# Substitutions in a nanobody directed at an OmpR/PhoB-type domain-containing protein

A tyrosine on a β-strand, followed directly by a proline, marks the site studied here on an OmpR/PhoB-type domain-containing protein from Sphingomonadales. The binder is a nanobody (VHH). All structures are computer models, and the effects on binding are predicted from them rather than measured.

Target sequence: MAQKILSEIEIPLLDQAVAQRGYALVLGRPCAAPDRGVAAILRAWRPGMRIRSTHVPEIAVAGCAAWLTAALDAGAADAVSYPVNPYELAARLDVRVRSHMPGDTRIGDLRIDRVRRTIARAGIPIPLVPREFALLLYLAERHGEFVSRRELLEQVWGLRFDPGTNVVAVHISKLRAKIDRGFAAPMIRGVKGLGYRLDAA

Starting nanobody: QVKLEESGGGLVQAGGSLRLSCAASGRTSSILVTGWFRQTPGKERELVAAINFLDGSIHYADSVKGRFTISRDNAKSTVYLQMNSLKPEDTAVYYCAAQTFSGRRAYWGPGTQVTVSS

Co-folded model of the target and the binder:
């Protein structure tokens, strides 16, 4: 599945430039919590705007070179100005996506290595079975958001229907026993009707 | 909301010159940058030159630096590409495109053929 670049503006040739690097360009309005497949956001920027960095890098396209410093100070992960070289911009996007890669994700004292599929809490390695790791990673990618039981069944277990089983609750319980028990603050919260959420401790 | 139309293309011998024009109509005051692009058959479209209307900055592709000059006439909403010392490898369909700062779209002209004979 190709990762997406969500762009607020259409820049000539950018779609083919990012495609050469394995991305799909999608035009749309950036939001605070972009869809799972979005790897970076490209935004038109003017002085006075704030960049709301959430889970992915945001790159500013400034109207002129004089605005670049202000865009970076406002929180942009990178900035370019018109005239835009679309292949340079695609390279900058790729660099920022790679440097934001989830291979060393931190949420509070929890560290997740996506490449090695390992985790640690407060520097203590915690062994997880593959399903427990997949569950934790999915919650971590949506840090601070409730994820419903139905969504977890579909996305972590690959089930398109609700079998009525306790499999999600059982795995949450196993995960809590490993990452919450024995640590200062629990990180996994469950709320009936809303699902589960990973919080920074 | 912005319409672009190129003119000035044609056949020219190597070493010759052509001047392309990109006339804009519609909401032309919203244009931030206008650029020239070209495409040869079987190849991807490439940026040739561009001019930023806000600060006047100009970009040229390495292959045309020193030979091509981009300029504008704000009163006529027209951007020019003066192409000197033309080479057969400059043969292409030339397109102008405009980007507005607040708009979500780039606007393209239909293109004009430039053919440089050896």
């Amino acid at each position: 599945m190709a990762q997406k670049i969500l762009s607020e503006i259409e820049i000539p040739l950018l779609d083919q430039a990012v495609a050469q690097r394995g991305y799909a360009l999608v035009l749309g309005r950036p939001c605070a919590a972009p869809d799972r497949g979005v790897a970076a956001i490209l935004r038109a920027w003017r002085p006075g705007m704030r960049i709301r960095s959430t889970h992915v890098p945001e790159i500013a396209v400034a109207g002129c070179a004089a605005w670049l410093t202000a865009a970076l100070d406002a929180g942009a992960a990178d900035a370019v100005s018109y005239p835009v070289n679309p292949y340079e911009l695609a390279a900058r996007l790729d660099v920022r996506v790679r440097s934001h890669m989830p291979g060393d994700t931190r949420i509070g004292d929890l560290r997740i290595d996506r490449v090695r599929r390992t985790i640690a809490r407060a520097g203590i390695p915690i062994p997880l079975v593959p399903r427990e790791f997949a569950l934790l990673l999915y919650l971590a990618e949506r840090h601070g958001e409730f994820v419903s039981r139905r969504e977890l069944l579909e996305q972590v277990w690959g089930l398109r229907f609700d079998p009525g089983t306790n499999v999600v609750a059982v795995h949450i319980s196993k995960l809590r026993a490993k990452i919450d028990r024995g640590f200062a603050a629990p990180m996994i919260r469950g709320v009936k009707g809303l699902g589960y959420r990973l919080d920074a401790a | 909301q912005v319409k672009l139309e190129e003119s000035g293309g044609g056949l020219v011998q190597a070493g010759g010159s052509l001047r392309l024009s990109c006339a804009a109509s519609g909401r032309t005051s919203s244009i931030l940058v206008t650029g020239w692009f070209r495409q040869t058959p079987g190849k991807e479209r490439e940026l040739v030159a561009a001019i930023n209307f806000l600060d006047g900055s100009i970009h040229y592709a390495d292959s045309v630096k020193g030979r091509f000059t981009i300029s504008r006439d704000n009163a006529k909403s027209t951007v020019y590409l003066q192409m000197n010392s033309l080479k057969p490898e400059d043969t292409a369909v030339y397109y102008c495109a405009a980007q507005t700062f607040s708009g979500r779209r780039a606007y393209w002209g239909p293109g004009t053929q430039v053919t440089v004979s050896s």

Numbering is sequential along each chain, and residues are the binder's unless attributed to the target. At the start, CDR1 and CDR2 gather around target Tyr82, Pro83 and the Gly63–Cys64 loop. CDR3 also reaches target Tyr82 and hydrogen-bonds to target Glu10, while framework residues meet target Pro12, Leu13, Gln16, Gln20 and Tyr87. Each candidate is made from the working design, the best so far, and compared with it.

(1) The binder bearing proline in place of Ala50 is predicted to underperform the working design. Ala50, in CDR2, rests against target Pro83, whereas the candidate cannot be placed reliably on the target. Proline removes a backbone NH and may distort the strand, so alanine stays.

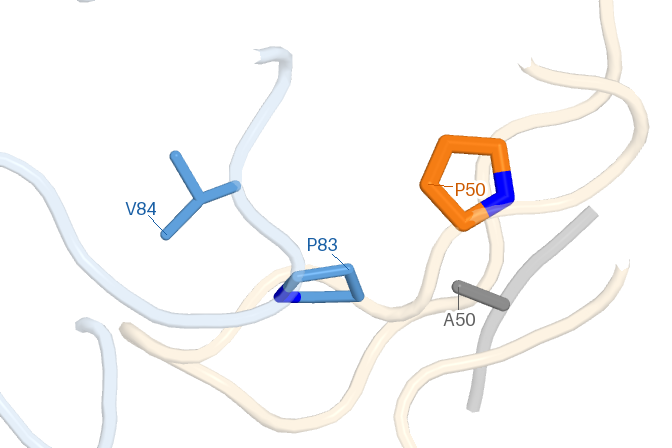
Proline (orange) in place of Ala50 (gray), with the candidate laid onto the earlier design's pose and target Pro83 and Val84 in blue. Dashes in these pictures mark polar contacts in a single prediction; the description keeps to bonds found in a majority of the models.

(2) With tyrosine in place of Leu32 and glycine in place of Leu54, predicted binding falls far behind that of the working design. Leu32 in CDR1 touches target Gly63 and Tyr82, and Leu54 in CDR2 covers target Cys64 and Trp67. The candidate has no dependable binding geometry and is dropped. Glycine would forfeit a nonpolar contact, but the two effects are not separated.

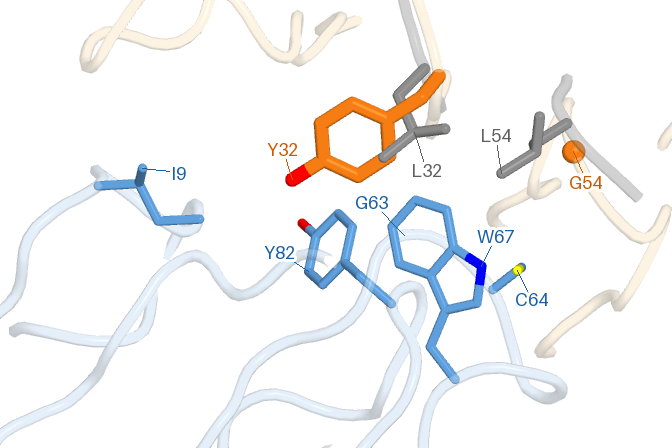
Tyrosine in place of Leu32 and glycine in place of Leu54, with target Gly63, Cys64, Trp67 and Tyr82.

(3) Following substitution of tyrosine in place of His59, the complex shows improved predicted binding. Both rings lie against target Pro83 from CDR2, so the contacts alone do not explain the gain. The larger tyrosine ring may stack better on proline. Tyr59 enters the working design.

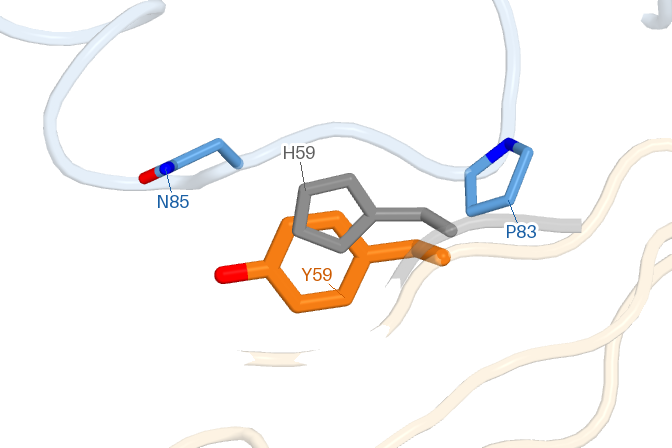
Tyrosine in place of His59, with target Pro83 and Asn85.

(4) The binder bearing glutamate in place of Ala106 is computed to underperform the working design by a wide margin. Ala106, in CDR3, fits against target Glu10 and Pro12, and its backbone hydrogen-bonds to that glutamate. No trustworthy complex emerges for the candidate, plausibly because of crowding and repulsion between carboxylates. Alanine is kept.

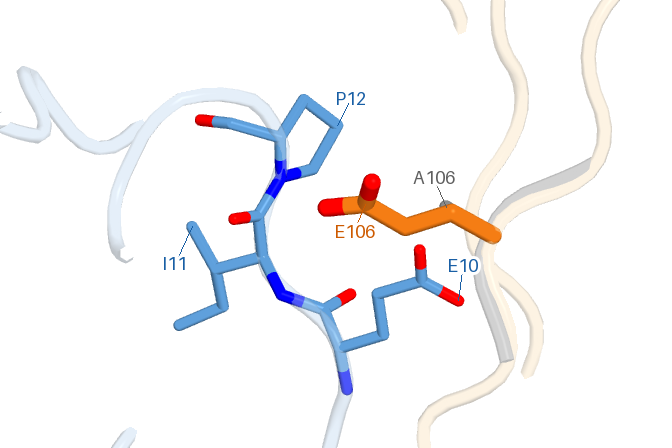
Glutamate in place of Ala106, laid onto the earlier design's pose, with target Glu10, Ile11 and Pro12.

(5) With phenylalanine in place of Ser29 and aspartate in place of Leu32, modelled binding resembles that of the working design. Position 29 in CDR1 has no stable target contact in either form, and Asp32 gives up leucine's contact with target Tyr82. Elsewhere gains and losses may balance: for example, Leu47 reaches target Pro86 while Leu54 leaves target Trp67. Leu32 appears dispensable, but neither substitution is adopted.

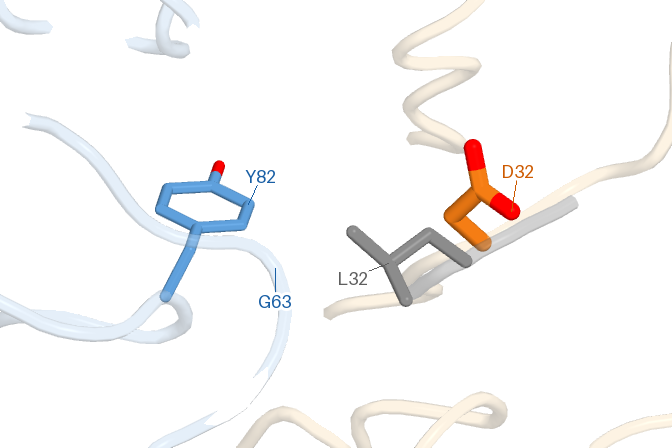
Aspartate in place of Leu32, with target Gly63 and Tyr82.

(6) With tyrosine in place of both Asp55 and Ala106, the complex shows impaired predicted binding. In CDR2, Tyr55 extends the aspartate's contact with target Cys64 to target Gly63 and Trp67. Tyr106 still touches target Glu10 and Pro12 but loses its backbone hydrogen bond, and the bond from the Arg45 backbone to target Gln16 also disappears. The added bulk may displace the binder, although neither tyrosine is tested alone. Both are discarded.

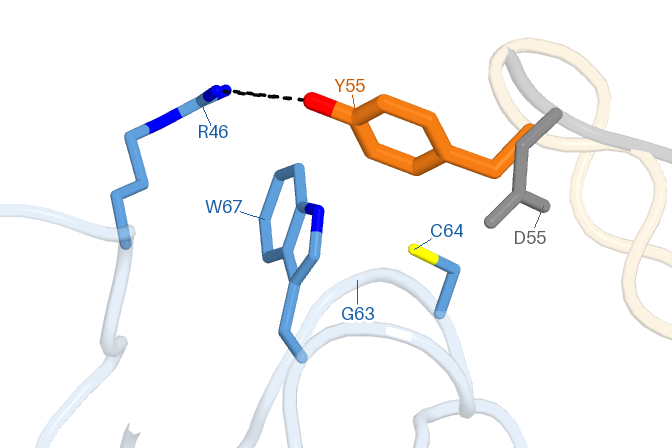
Tyrosine in place of Asp55, with the earlier binder laid onto the new pose beside target Arg46, Gly63, Cys64 and Trp67.

(7) The binder bearing leucine in place of Asn52 and threonine in place of Ser102 is predicted to fall far short of the working design. Asn52, in CDR2, hydrogen-bonds to the backbone of target Gly63 and Tyr82, while Ser102 in CDR3 has no lasting contact. The candidate's placement is uncertain, and it is set aside. A leucine side chain cannot make those bonds, which is the likelier cause, though not an isolated one.

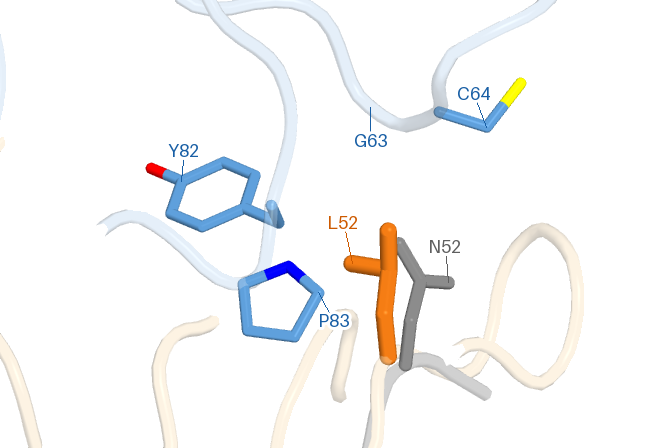
Leucine in place of Asn52, laid onto the earlier design's pose, with target Gly63, Cys64, Tyr82 and Pro83.

(8) With asparagine in place of Val33 and glycine in place of Leu54, computed binding trails that of the working design by a large margin. Val33, in CDR1, touches target Tyr82 and Pro83, but asparagine retains only the tyrosine. Gly54 loses target Cys64 and Trp67. Either loss of nonpolar contact could be responsible, and neither substitution is kept.

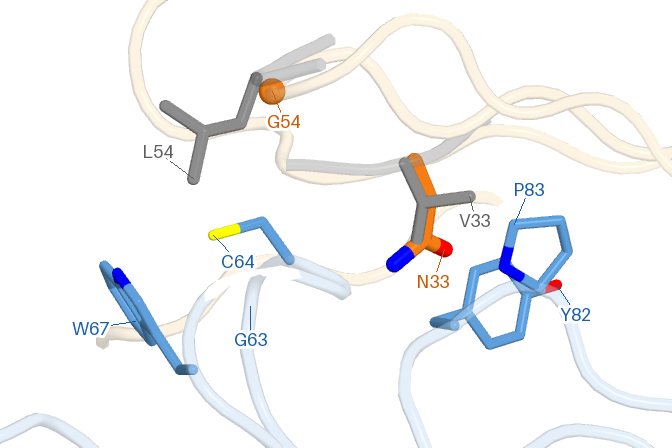
Asparagine in place of Val33 and glycine in place of Leu54, with target Cys64, Trp67, Tyr82 and Pro83.

(9) Following substitution of asparagine in place of Gln99 and leucine in place of Arg104, both in CDR3, the complex shows improved modelled binding. Both positions keep their hydrogen bonds to the backbone of target Glu10. The shorter Asn99 leaves target Ile11 and Pro12 but gains a hydrogen bond to target Tyr82. Leu104 adds contacts with target Glu8 and Gly28, and removes a positive charge that lies near target Arg29 in the starting model. Phe101 also gains target Ile9, Val61 and Ala62. Any of these changes may contribute, and the pair is carried forward.

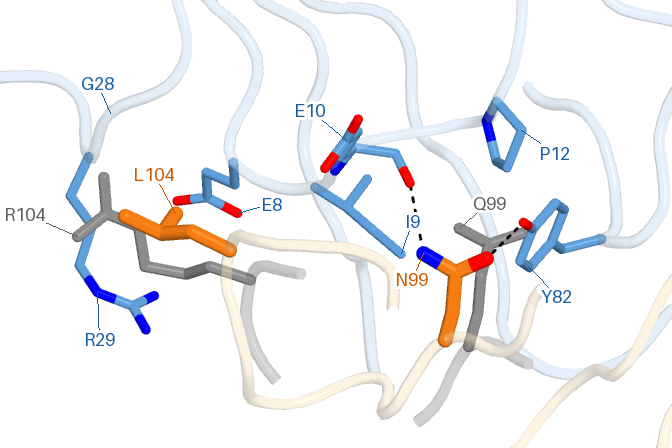
Asparagine in place of Gln99 and leucine in place of Arg104, with target Glu8, Glu10, Gly28, Arg29 and Tyr82.

(10) The binder bearing glycine in place of Ser57 is expected to perform like the working design. This CDR2 serine only grazes target Tyr82 and Pro83, and glycine still brushes the proline, so there seems little to lose. The working design is unchanged.

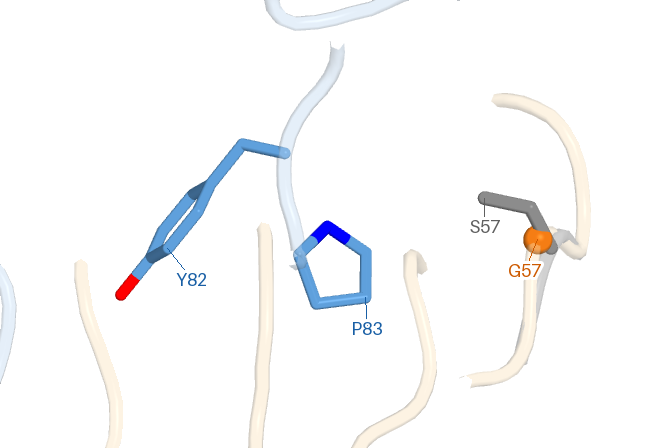
Glycine in place of Ser57, with target Tyr82 and Pro83.

(11) With serine in place of Ala106, predicted binding trails that of the working design. Serine adds a hydrogen bond to the backbone of target Glu10 but loses alanine's close fit against target Glu10 and Pro12. The bonds from Asn99 to target Tyr82 and from Leu104 to target Glu10 are also lost. Even a small hydroxyl appears to disturb more than it supplies, and alanine remains.

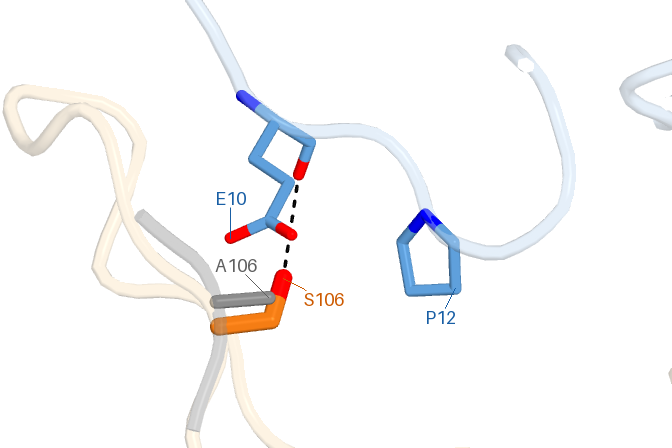
Serine in place of Ala106, with target Glu10 and Pro12.

(12) With glycine in place of Leu32 and isoleucine in place of Ala106, the complex shows severely impaired predicted binding. Gly32 loses leucine's contact with target Gly63. Ile106 still meets target Glu10 and Pro12, but the backbones of residues 104 and 106 no longer bond to the glutamate. The branched side chain may push CDR3 away, though glycine could share the blame. The pair is rejected.

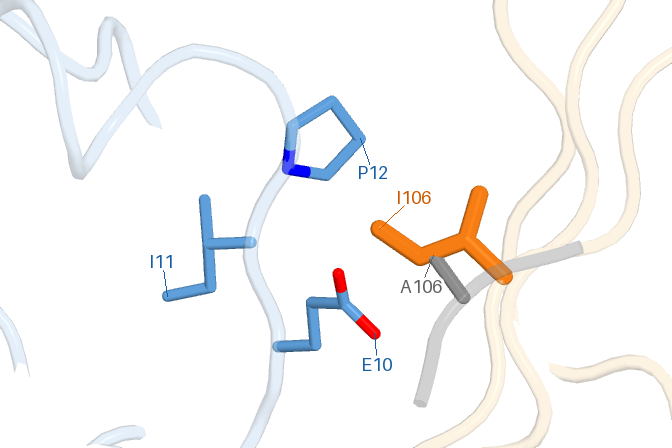
Isoleucine in place of Ala106, with target Glu10, Ile11 and Pro12.

(13) The binder bearing methionine in place of both Arg105 and Ala106 is predicted to underperform the working design greatly. Arg105 only skims target Glu10, whereas Ala106 sits closely against it. The candidate finds no reliable orientation and is not kept. Excess bulk at position 106 would fit the earlier results, but an effect of losing arginine cannot be excluded.

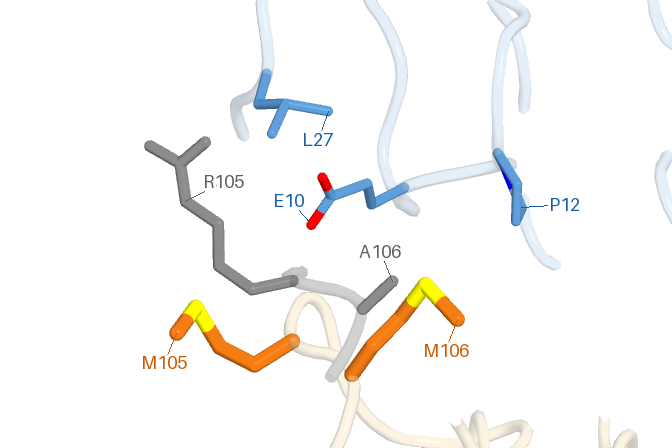
Methionine in place of Arg105 and Ala106, with target Glu10, Pro12 and Leu27.

(14) With tyrosine in place of Leu32 and asparagine in place of Ser57, computed binding surpasses that of the working design. Position 32 trades target Gly63 for target Tyr82, while Asn57 stays peripheral, near target Ser81 and Pro83. Asn99 gains target Ile9, and Leu104 gains target Arg29. Val33 leaves target Pro83, and Leu54 shifts from target Cys64 and Trp67 to target Gly63. Contact between the two tyrosines is a plausible but unproven source of the gain, and both substitutions are adopted. Tyr32 also occurs in candidate 2, which points suspicion there toward Gly54.

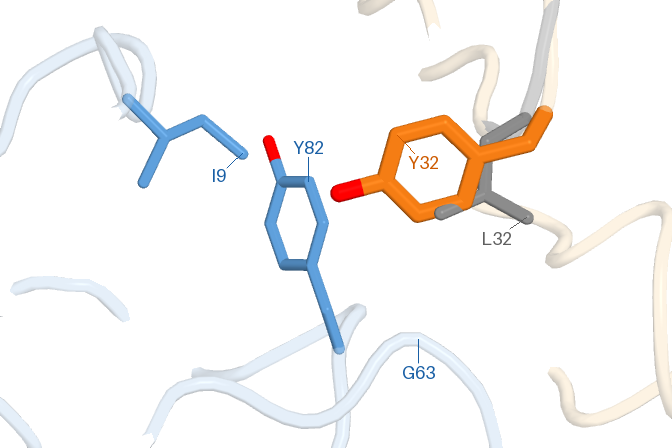
Tyrosine in place of Leu32, with target Ile9, Gly63 and Tyr82.

(15) Following substitution of tyrosine in place of Leu54 and asparagine in place of Ser102, the complex shows essentially unchanged predicted binding. Tyr54 touches target Gly63 more lightly than leucine does. Asn102 keeps the backbone hydrogen bond that serine now makes to target Arg29 and adds a side-chain bond to target Arg46, while Leu104 reaches target Leu27. These changes may cancel or may each be small, and the working design stands.

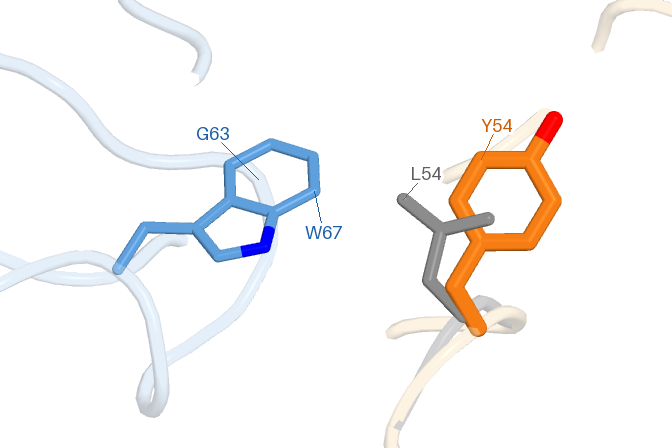
Tyrosine in place of Leu54, with target Gly63 and Trp67.

(16) The binder bearing tryptophan in place of Ala50 is predicted to perform far below the working design. Alanine meets only target Pro83, whereas the indole also spans target Ile11, Pro12, Tyr82 and Val84. However, framework Glu44 loses its hydrogen bond to target Tyr87, Leu47 leaves target Pro86, and Asn99 leaves target Ile9. The large ring may wedge the surfaces apart, and alanine is retained.

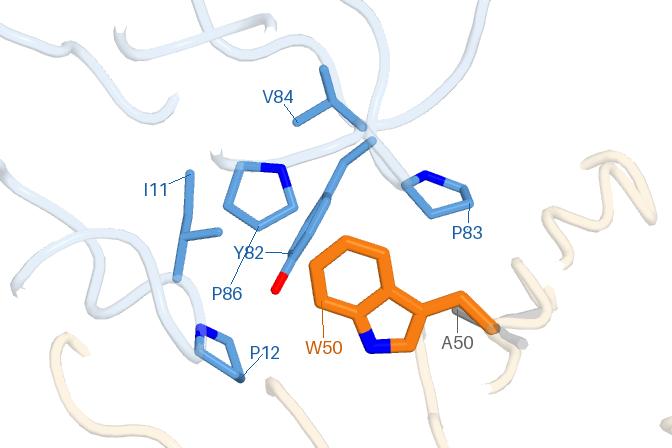
Tryptophan in place of Ala50, with target Ile11, Pro12, Tyr82, Pro83, Val84 and Pro86.

The best design overall is candidate 14, which carries Tyr32, Asn57, Tyr59, Asn99 and Leu104. Its interface is modelled with confidence, and its predicted binding is far better than that of the starting nanobody.

Final nanobody: QVKLEESGGGLVQAGGSLRLSCAASGRTSSIYVTGWFRQTPGKERELVAAINFLDGNIYYADSVKGRFTISRDNAKSTVYLQMNSLKPEDTAVYYCAANTFSGLRAYWGPGTQVTVSS

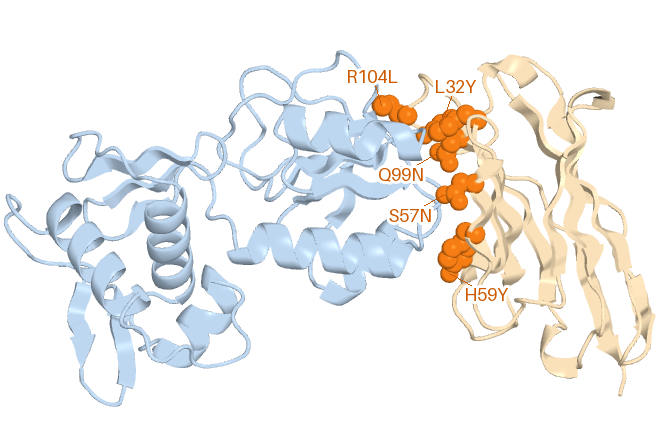
The whole final complex, with the target in pale blue, the binder in pale orange and side chains that differ from the start as orange spheres.

Around target Tyr82 and Pro83, the predictions favor aromatic rings and short amides. Tyr59, the only gain traced to a single substitution, lies on target Pro83 and in the final model also hydrogen-bonds to target Asn85. Tyr32 and Asn99, each favored as part of a pair, engage target Tyr82 alongside Val33, while Asn52 bonds to the target backbone. Along target Glu8 to Pro12, the favored CDR3 has an uncharged leucine at 104 and alanine at 106, with both backbones bonded to target Glu10. Framework Phe37, Glu44, Arg45 and Trp108 contact the target in both the starting and final models, but are untested.

The predictions disfavor replacing Ala50 or Ala106, even when the newcomer adds contacts. On the weaker evidence of paired substitutions, they also disfavor glycine at 54, a polar residue at 33 and loss of the amide at 52. Positions 29 and 57 appear more tolerant.